# Tuning a nanobody against a bacterial oxidoreductase

The target, an SDR family NAD(P)-dependent oxidoreductase from Lactobacillales (possibly just one domain): MTKLKGQVAIITGASSGIGRATAYALASKGCHLVLTARREERLKEVKEKCEAMGSKVVYYVGDVCQERTAIQIVFISN

The starting binder, a 114-residue nanobody: QVQLQESGGGLVQAGGSLRLSCAASGSVSKIDAMGWYRQAPGKQREFVAISLHGVIGYAGSVKGRFTISRDNAKNTVYLQMNSLEPEDTAVYYCNVIAGGRQYWGQGTQVTVSA

Predicted complex (target, then binder):
């Protein structure tokens, strides 16, 4: 199983209940995040909380046709 | 408000290398992340590599073969692609996240022949 600390996760639907909880869980495990959702205010809130956990976080407001959370874990090279 | 110009694509034999470049202009002070996606014919656009705040990530299919790098003074991101295989054939798109918005380049074709 791939070690999560230091990985980058790309989360769509990141301001929703499931997406938000996923972002927090991954941040608590040392992931860095790219977040997207329709509502910028909620994205800012999620970003701030994840940064308080030590994650590096960027977000963009996206056109999410379905409000389903999708997660893509990407490997990093240090 | 961010404009992107890609270059460096082309035709190469399997096992070969190419280096892609993407220069950003406009409101570049707000850039948070730069990266690369690709889209093969008949397939969805897929993530390749990203650089965000000093952290670098790769798709599993390219890790160890592709290297992303940035020249922050020039606001330019590069993708060094080594050990290319026919499955890497796609249009490669530069992707930038700036000021809460996503921007895309026009794409550059990479074709890897057997």
């Amino acid at each position: 199983m791939t070690k999560l600390k230091g990985q980058v996760a790309i989360i769509t639907g990141a301001s929703s209940g499931i997406g938000r909880a996923t972002a927090y869980a991954l941040a608590s495990k040392g992931c860095h995040l790219v977040l997207t959702a329709r509502r910028e205010e909620r994205l800012k809130e999620v970003k701030e909380k994840c940064e308080a956990m030590g994650s590096k976080v960027v977000y963009y407001v996206g056109d999410v046709c379905q409000e389903r959370t999708a997660i893509q874990i990407v490997f990093i090279s240090n | 408000q961010v404009q992107l110009q890609e270059s460096g694509g082309g035709l190469v034999q399997a096992g070969g290398s190419l280096r892609l470049s993407c220069a950003a202009s406009g409101s570049v002070s707000k850039i948070d992340a730069m990266g690369w996606y690709r889209q093969a014919p008949g397939k969805q656009r897929e993530f390749v590599a990203i650089s965000l705040h000093g952290v670098i990530g790769y798709a599993g299919s390219v890790k160890g073969r592709f290297t992303i790098s940035r020249d922050n003074a020039k606001n330019t991101v590069y993708l060094q692609m080594n050990s290319l295989e026919p499955e890497d054939t796609a249009v490669y798109y530069c992707n930038v996240i700036a000021g809460g918005r996503q921007y895309w380049g026009q794409g550059t074709q990479v074709t890897v022949s057997a």

The site lies mainly on target strands, taking in V8, H32, the stretch from K56 to V61, and the C-terminal segment around I76. The nanobody meets it with its binding loops, CDR1 to CDR3, and part of its framework. Numbering runs sequentially along each chain rather than following an antibody scheme.

All structures and outcomes here are computed, not measured, so real binding may differ. Each variant is built on and compared with the template, the best design so far.

## The CDR2 contacts

Binder L52 rests against target V8 and V58. Does L52I make the binder stick better?

Result: No, predicted binding is worse. Isoleucine keeps target V58 but loses V8. It branches closer to the backbone than leucine, so its shape probably spans this hydrophobic patch less well.

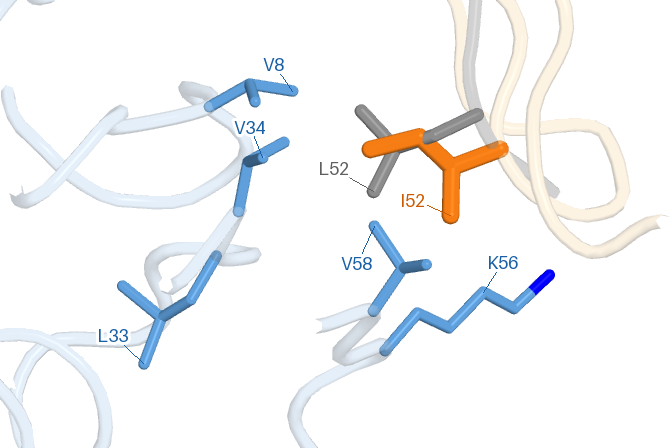
L52I beside target V8 and V58, with the old side chain gray, the new one orange and target residues blue. Here and below, any dashes link polar atoms that lie close in one sampled model; the description keeps to bonds found in a majority of the models.

Binder Y58 forms a backbone-to-backbone hydrogen bond with target F75. Would you expect Y58W to destabilise the complex?

Result: No, predicted stability stays about the same, and the template is unchanged. Tryptophan keeps the bond and lies against target F75, I76 and S77. Extra contact does not automatically make a better design.

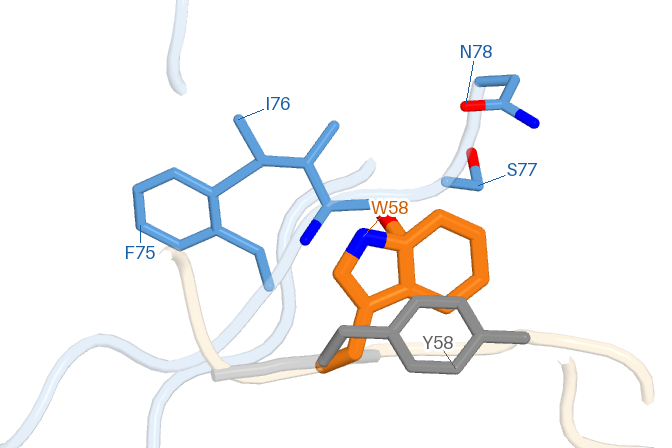
Y58W with target F75, I76 and S77.

## CDR3 and the strand around target Y60

Binder I97 leans on the ring of target Y60. If you try I97N, what do you anticipate?

Result: A decline in predicted binding. Asparagine hydrogen-bonds to target Y60 and touches V58, but the binder shifts. Its framework Y37 gains contact with target Y60 and V64, while its D32 leaves target V58 and its G100 and Q102 lose their hydrogen bonds. A hydrophobic residue here may help hold the original arrangement.

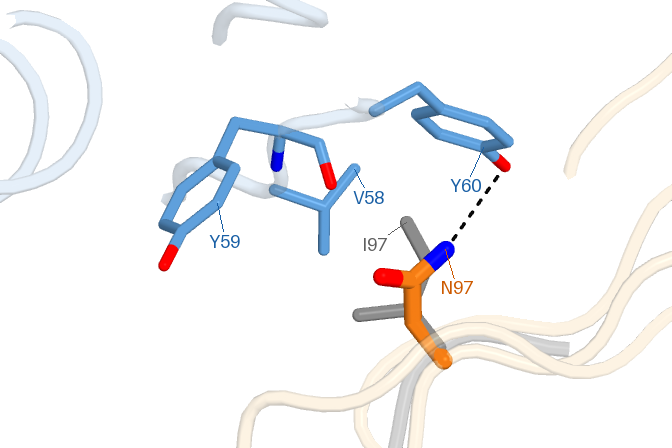
I97N near target V58 and Y60, with the old binder laid onto the new pose.

Binder I56 grazes target F75, I76 and S77, while binder G100 pairs with the backbone of target V61. Is I56V/G100T bad news for binding?

Result: Yes, predicted binding suffers. Valine only brushes target N78. Threonine keeps the backbone bond and meets target Y59, but binder Q102 loses its hydrogen bond to target Y60. The branched side chain may disturb CDR3, though either mutation could be responsible.

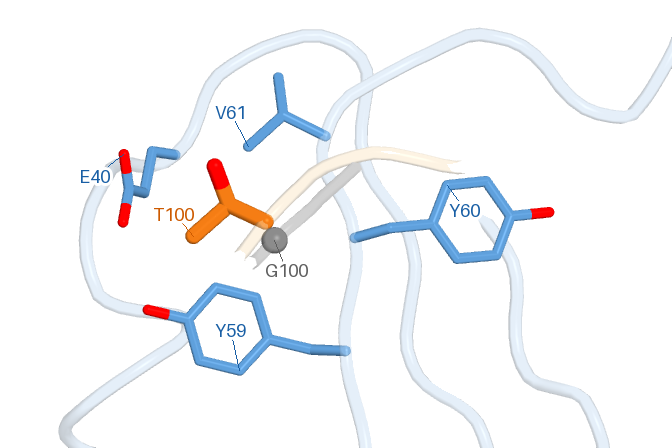
G100T with target Y59, Y60 and V61.

Binder I97 contacts target Y60, and binder R101 makes a salt bridge with target E40. With I97P/R101K as the only difference from the template, does binding remain the same?

Result: No, it is predicted to fall sharply, and the binder cannot be placed reliably. Proline restricts the backbone and removes its amide hydrogen, while lysine keeps the charge with less reach. Either might unsettle CDR3.

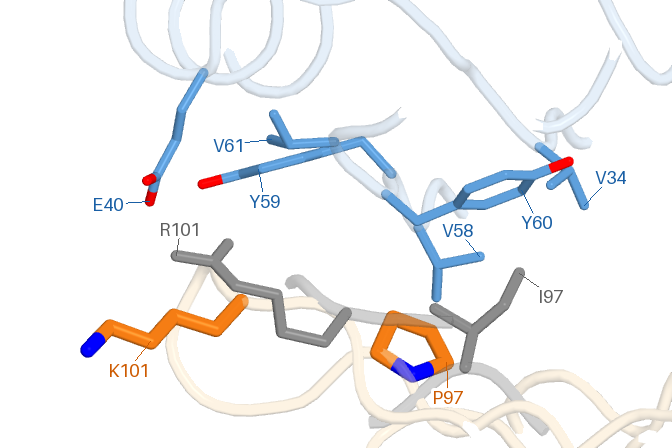
I97P/R101K with target E40, V58 and Y60.

## Along CDR2 and beyond

Binder G57 sits just within reach of target V8, V74, F75 and I76. Does G57I tighten the binder's grip?

Result: No, predicted binding is far worse, with no dependable model of the complex. A bulky, branched side chain probably does not fit where glycine sits.

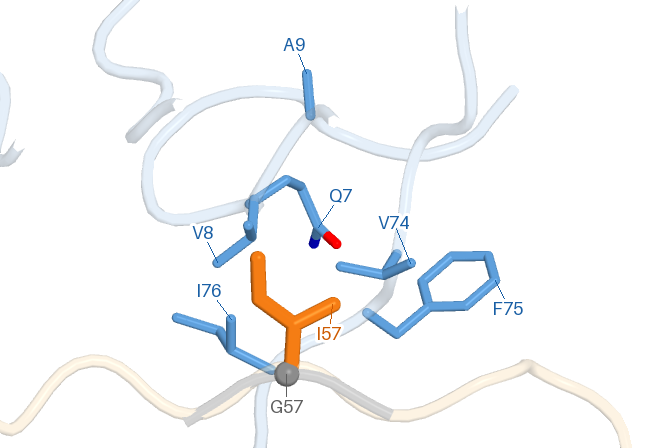
G57I laid onto the earlier design's pose, near target V8, V74 and I76.

Binder V55 nestles against target H32 and K56, and binder I56 skims the target's C-terminal segment. Would you expect V55Y/I56A to destabilise the complex?

Result: Yes, the modelled complex is greatly destabilised. Tyrosine keeps target H32 but loses K56, and binder H53 loses its backbone hydrogen bond to that lysine. Alanine remains peripheral. Crowding by the ring is plausible, although this pair cannot isolate it.

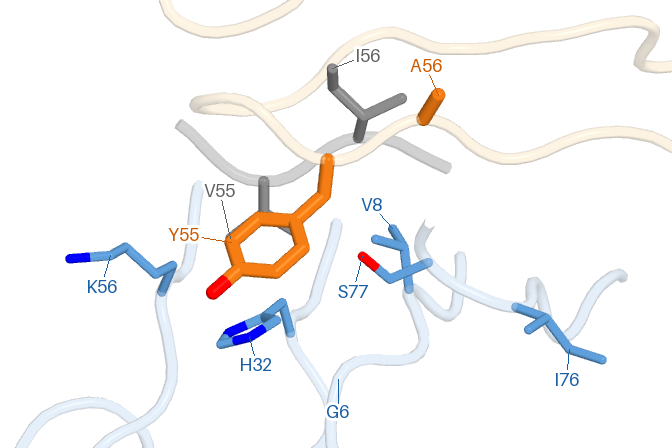
V55Y/I56A with target H32, K56 and I76.

Binder I50 lightly touches target V8 and V34, and binder R101 pairs with target E40. What outcome do you anticipate for I50S/R101I?

Result: A steep decline in predicted binding, with no trustworthy placement. Serine gives up hydrophobic surface and isoleucine cannot form a salt bridge, so either loss may contribute.

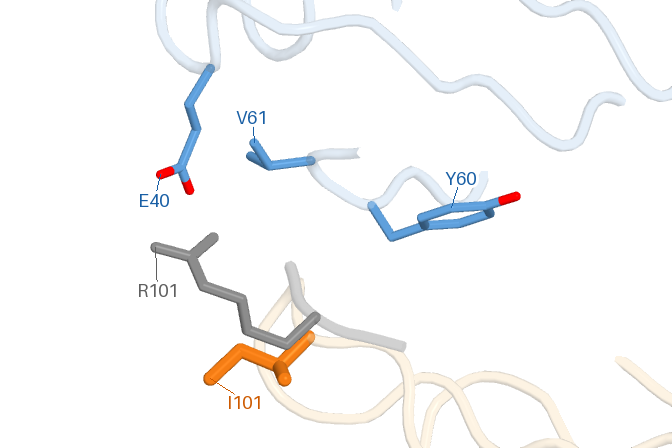
R101I laid onto the earlier design's pose, near target E40, Y60 and V61.

## The target's C-terminal segment

Binder Y58 holds target F75 through its backbone. Is Y58D bad news?

Result: No, the prediction is roughly neutral, and the template stays. Aspartate loses that bond and only grazes target S77, while binder K63 gains contact with the same serine. The aromatic ring appears dispensable here.

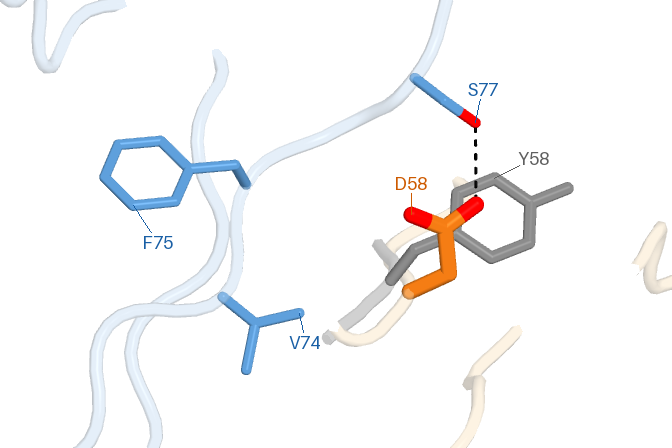
Y58D with target V74, F75 and S77.

Binder I56 has only glancing contact with this segment, near the bond between binder Y58 and target F75. With I56L/Y58W, does binding remain the same?

Result: Yes, predicted binding is about level, and neither mutation is kept. Leucine brushes target S77, and tryptophan rests on it without the backbone bond to F75. This edge seems to accept several arrangements.

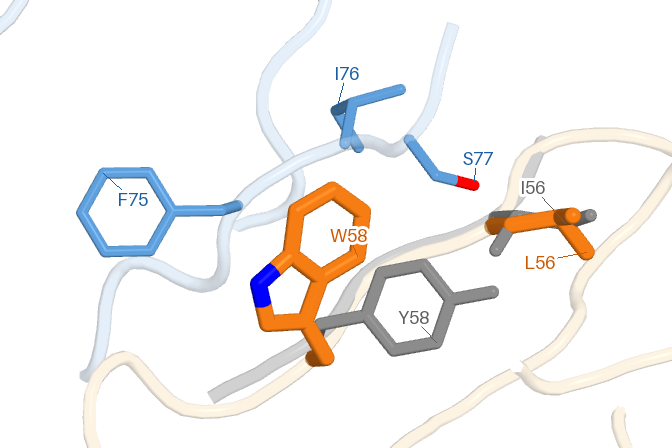
I56L/Y58W with target F75, I76 and S77.

## The loops over target K56 to V61

Binder V55 contacts target H32 and K56. Does V55Y alone make the binder stick better?

Result: No, predicted binding is far worse, and no convincing complex emerges. The tyrosine is therefore enough to do the damage without I56A, probably because it is too large for this spot.

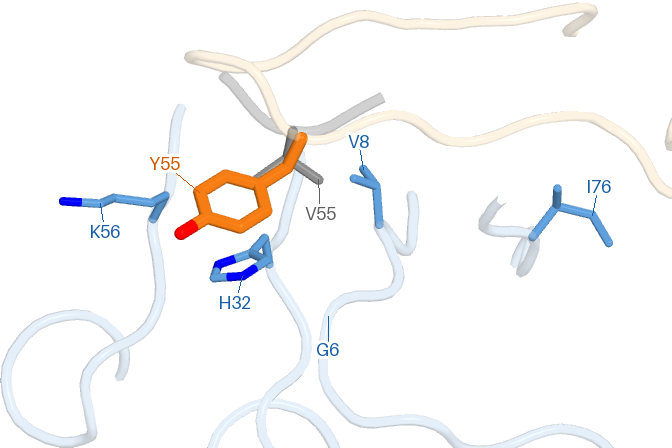
V55Y with target V8, H32 and K56.

Binder A33 just reaches target V58, and binder I97 lies against target Y60. Would you expect A33M/I97M to destabilise the complex?

Result: Yes, predicted stability drops greatly, leaving the binder's position uncertain. The long methionines may crowd the strand, but their effects cannot be separated.

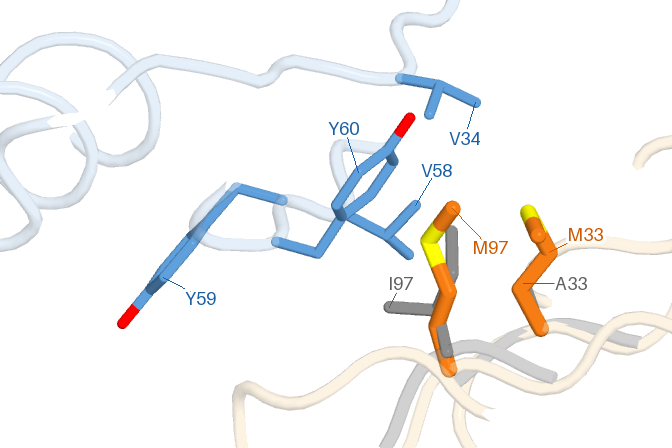
A33M/I97M laid onto the earlier design's pose, near target V34, V58 and Y60.

Binder V55 sits against target H32 and K56, while binder G100 bonds to the backbone of target V61. What do you anticipate from V55G/G100S?

Result: A large decline in predicted binding, without a reliable structure to inspect. Glycine removes valine's contact surface, and serine may restrict CDR3. Together with V55Y, this suggests that position 55 prefers a medium size, though G100S could also be the cause.

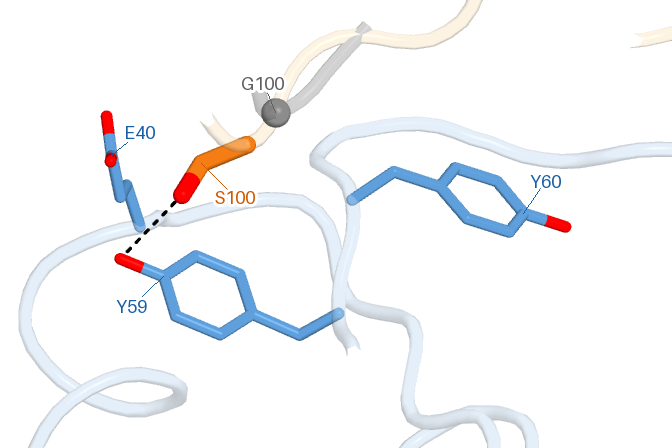
G100S with target E40, Y59 and Y60.

Binder D32 touches target V58, and binder H53 lies along target K56, making a backbone hydrogen bond to it. Is D32P/H53Y bad news?

Result: No, good news: predicted binding rises, and this variant becomes the template. Both new residues keep the old contacts, and binder L52 gains target H32. Proline may suit a hydrophobic valine better than charged aspartate does, and tyrosine may offer the lysine a broader surface. Neither can be credited alone.

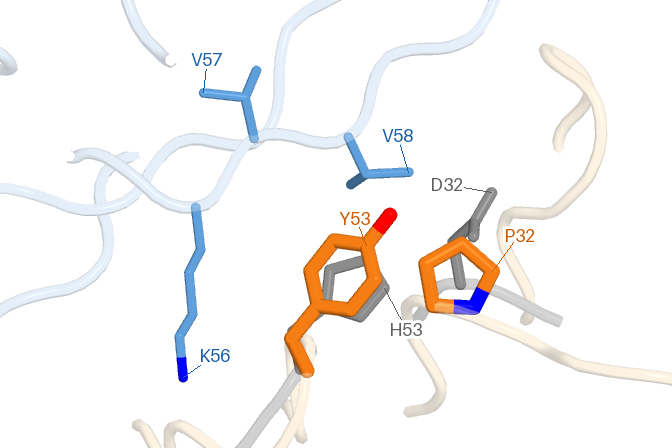
D32P/H53Y with target K56, V57 and V58.

## Around target V8, I76 and V58

In the new template, binder G57 makes faint contact with target I76, S77 and N78. If G57A is the only difference, does binding remain the same?

Result: No, it is predicted to increase, and G57A joins the template. The methyl group settles against target V8 and I76. Binder Y58 gains a backbone hydrogen bond to target S77, and binder K63 touches target N78 and bonds to its backbone, although binder L52 loses target V8. Alanine likely fills a gap too small for isoleucine.

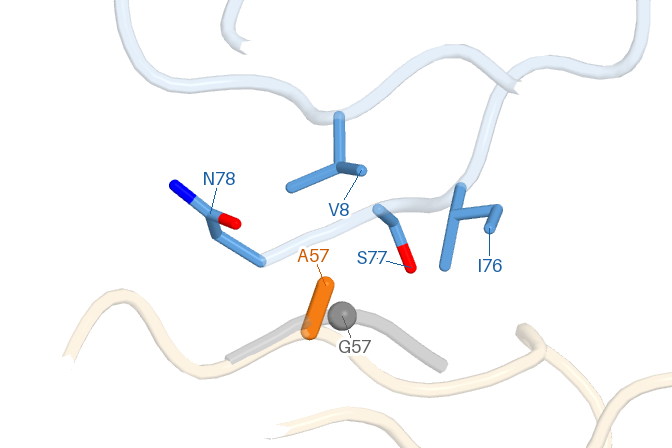
G57A with target V8, I76, S77 and N78.

Binder P32 rests on target V58, and binder I56 now skims target N78. Does P32L/I56T make the binder stick better?

Result: No, predicted binding is far worse, so the template stands. There are no reliable contacts to explain why. Losing proline's rigidity may matter, but so may the more polar threonine.

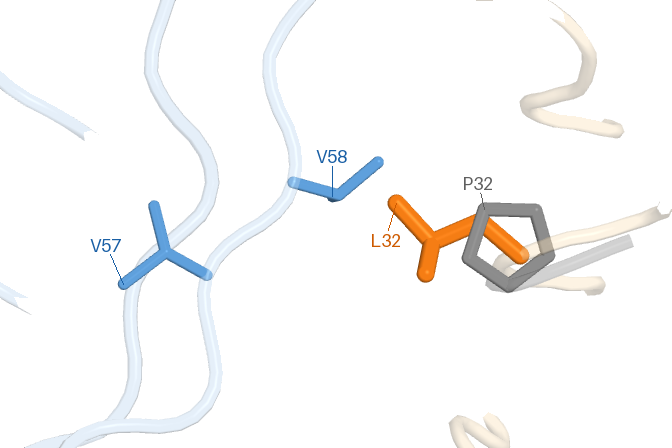
P32L laid onto the earlier design's pose, near target V57 and V58.

## The whole interface

The best design carries D32P/H53Y/G57A: QVQLQESGGGLVQAGGSLRLSCAASGSVSKIPAMGWYRQAPGKQREFVAISLYGVIAYAGSVKGRFTISRDNAKNTVYLQMNSLEPEDTAVYYCNVIAGGRQYWGQGTQVTVSA

It is predicted to bind better than the starting design, with moderate confidence in the modelled interface.

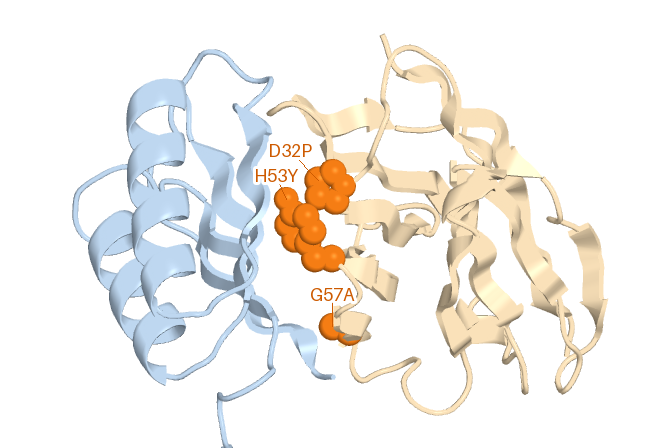
The final complex, with the target pale blue, the binder pale orange and side chains that differ from the start as orange spheres.

The predictions favor closely fitted, mostly hydrophobic side chains over the target's strands. In CDR2, that means leucine at 52 against target H32 and V58, a compact valine at 55 against target H32 and K56, and a small alanine at 57 against target V8 and I76. Binder P32 and Y53, favored as a pair, cover target V58 and K56. From the framework, F47 meets target I76 and K63 reaches target N78.

In CDR3, the predictions favor a hydrophobic isoleucine at 97 over target V58 and Y60, with binder Q102 also against that ring. Backbone bonds secure either side, from binder G100 to target V61 and from binder Y58 to target S77. The side chain at binder 58 seems fairly free to vary, at least in the starting design. Keeping binder G100 and R101 is the cautious choice, though they change only alongside other mutations and the arginine's salt bridge is absent from the final model.

The predictions argue against isoleucine at binder 52 or 57, tyrosine at 55 and asparagine at 97. On this target, they favor side chains that fit the available space over those that simply add bulk.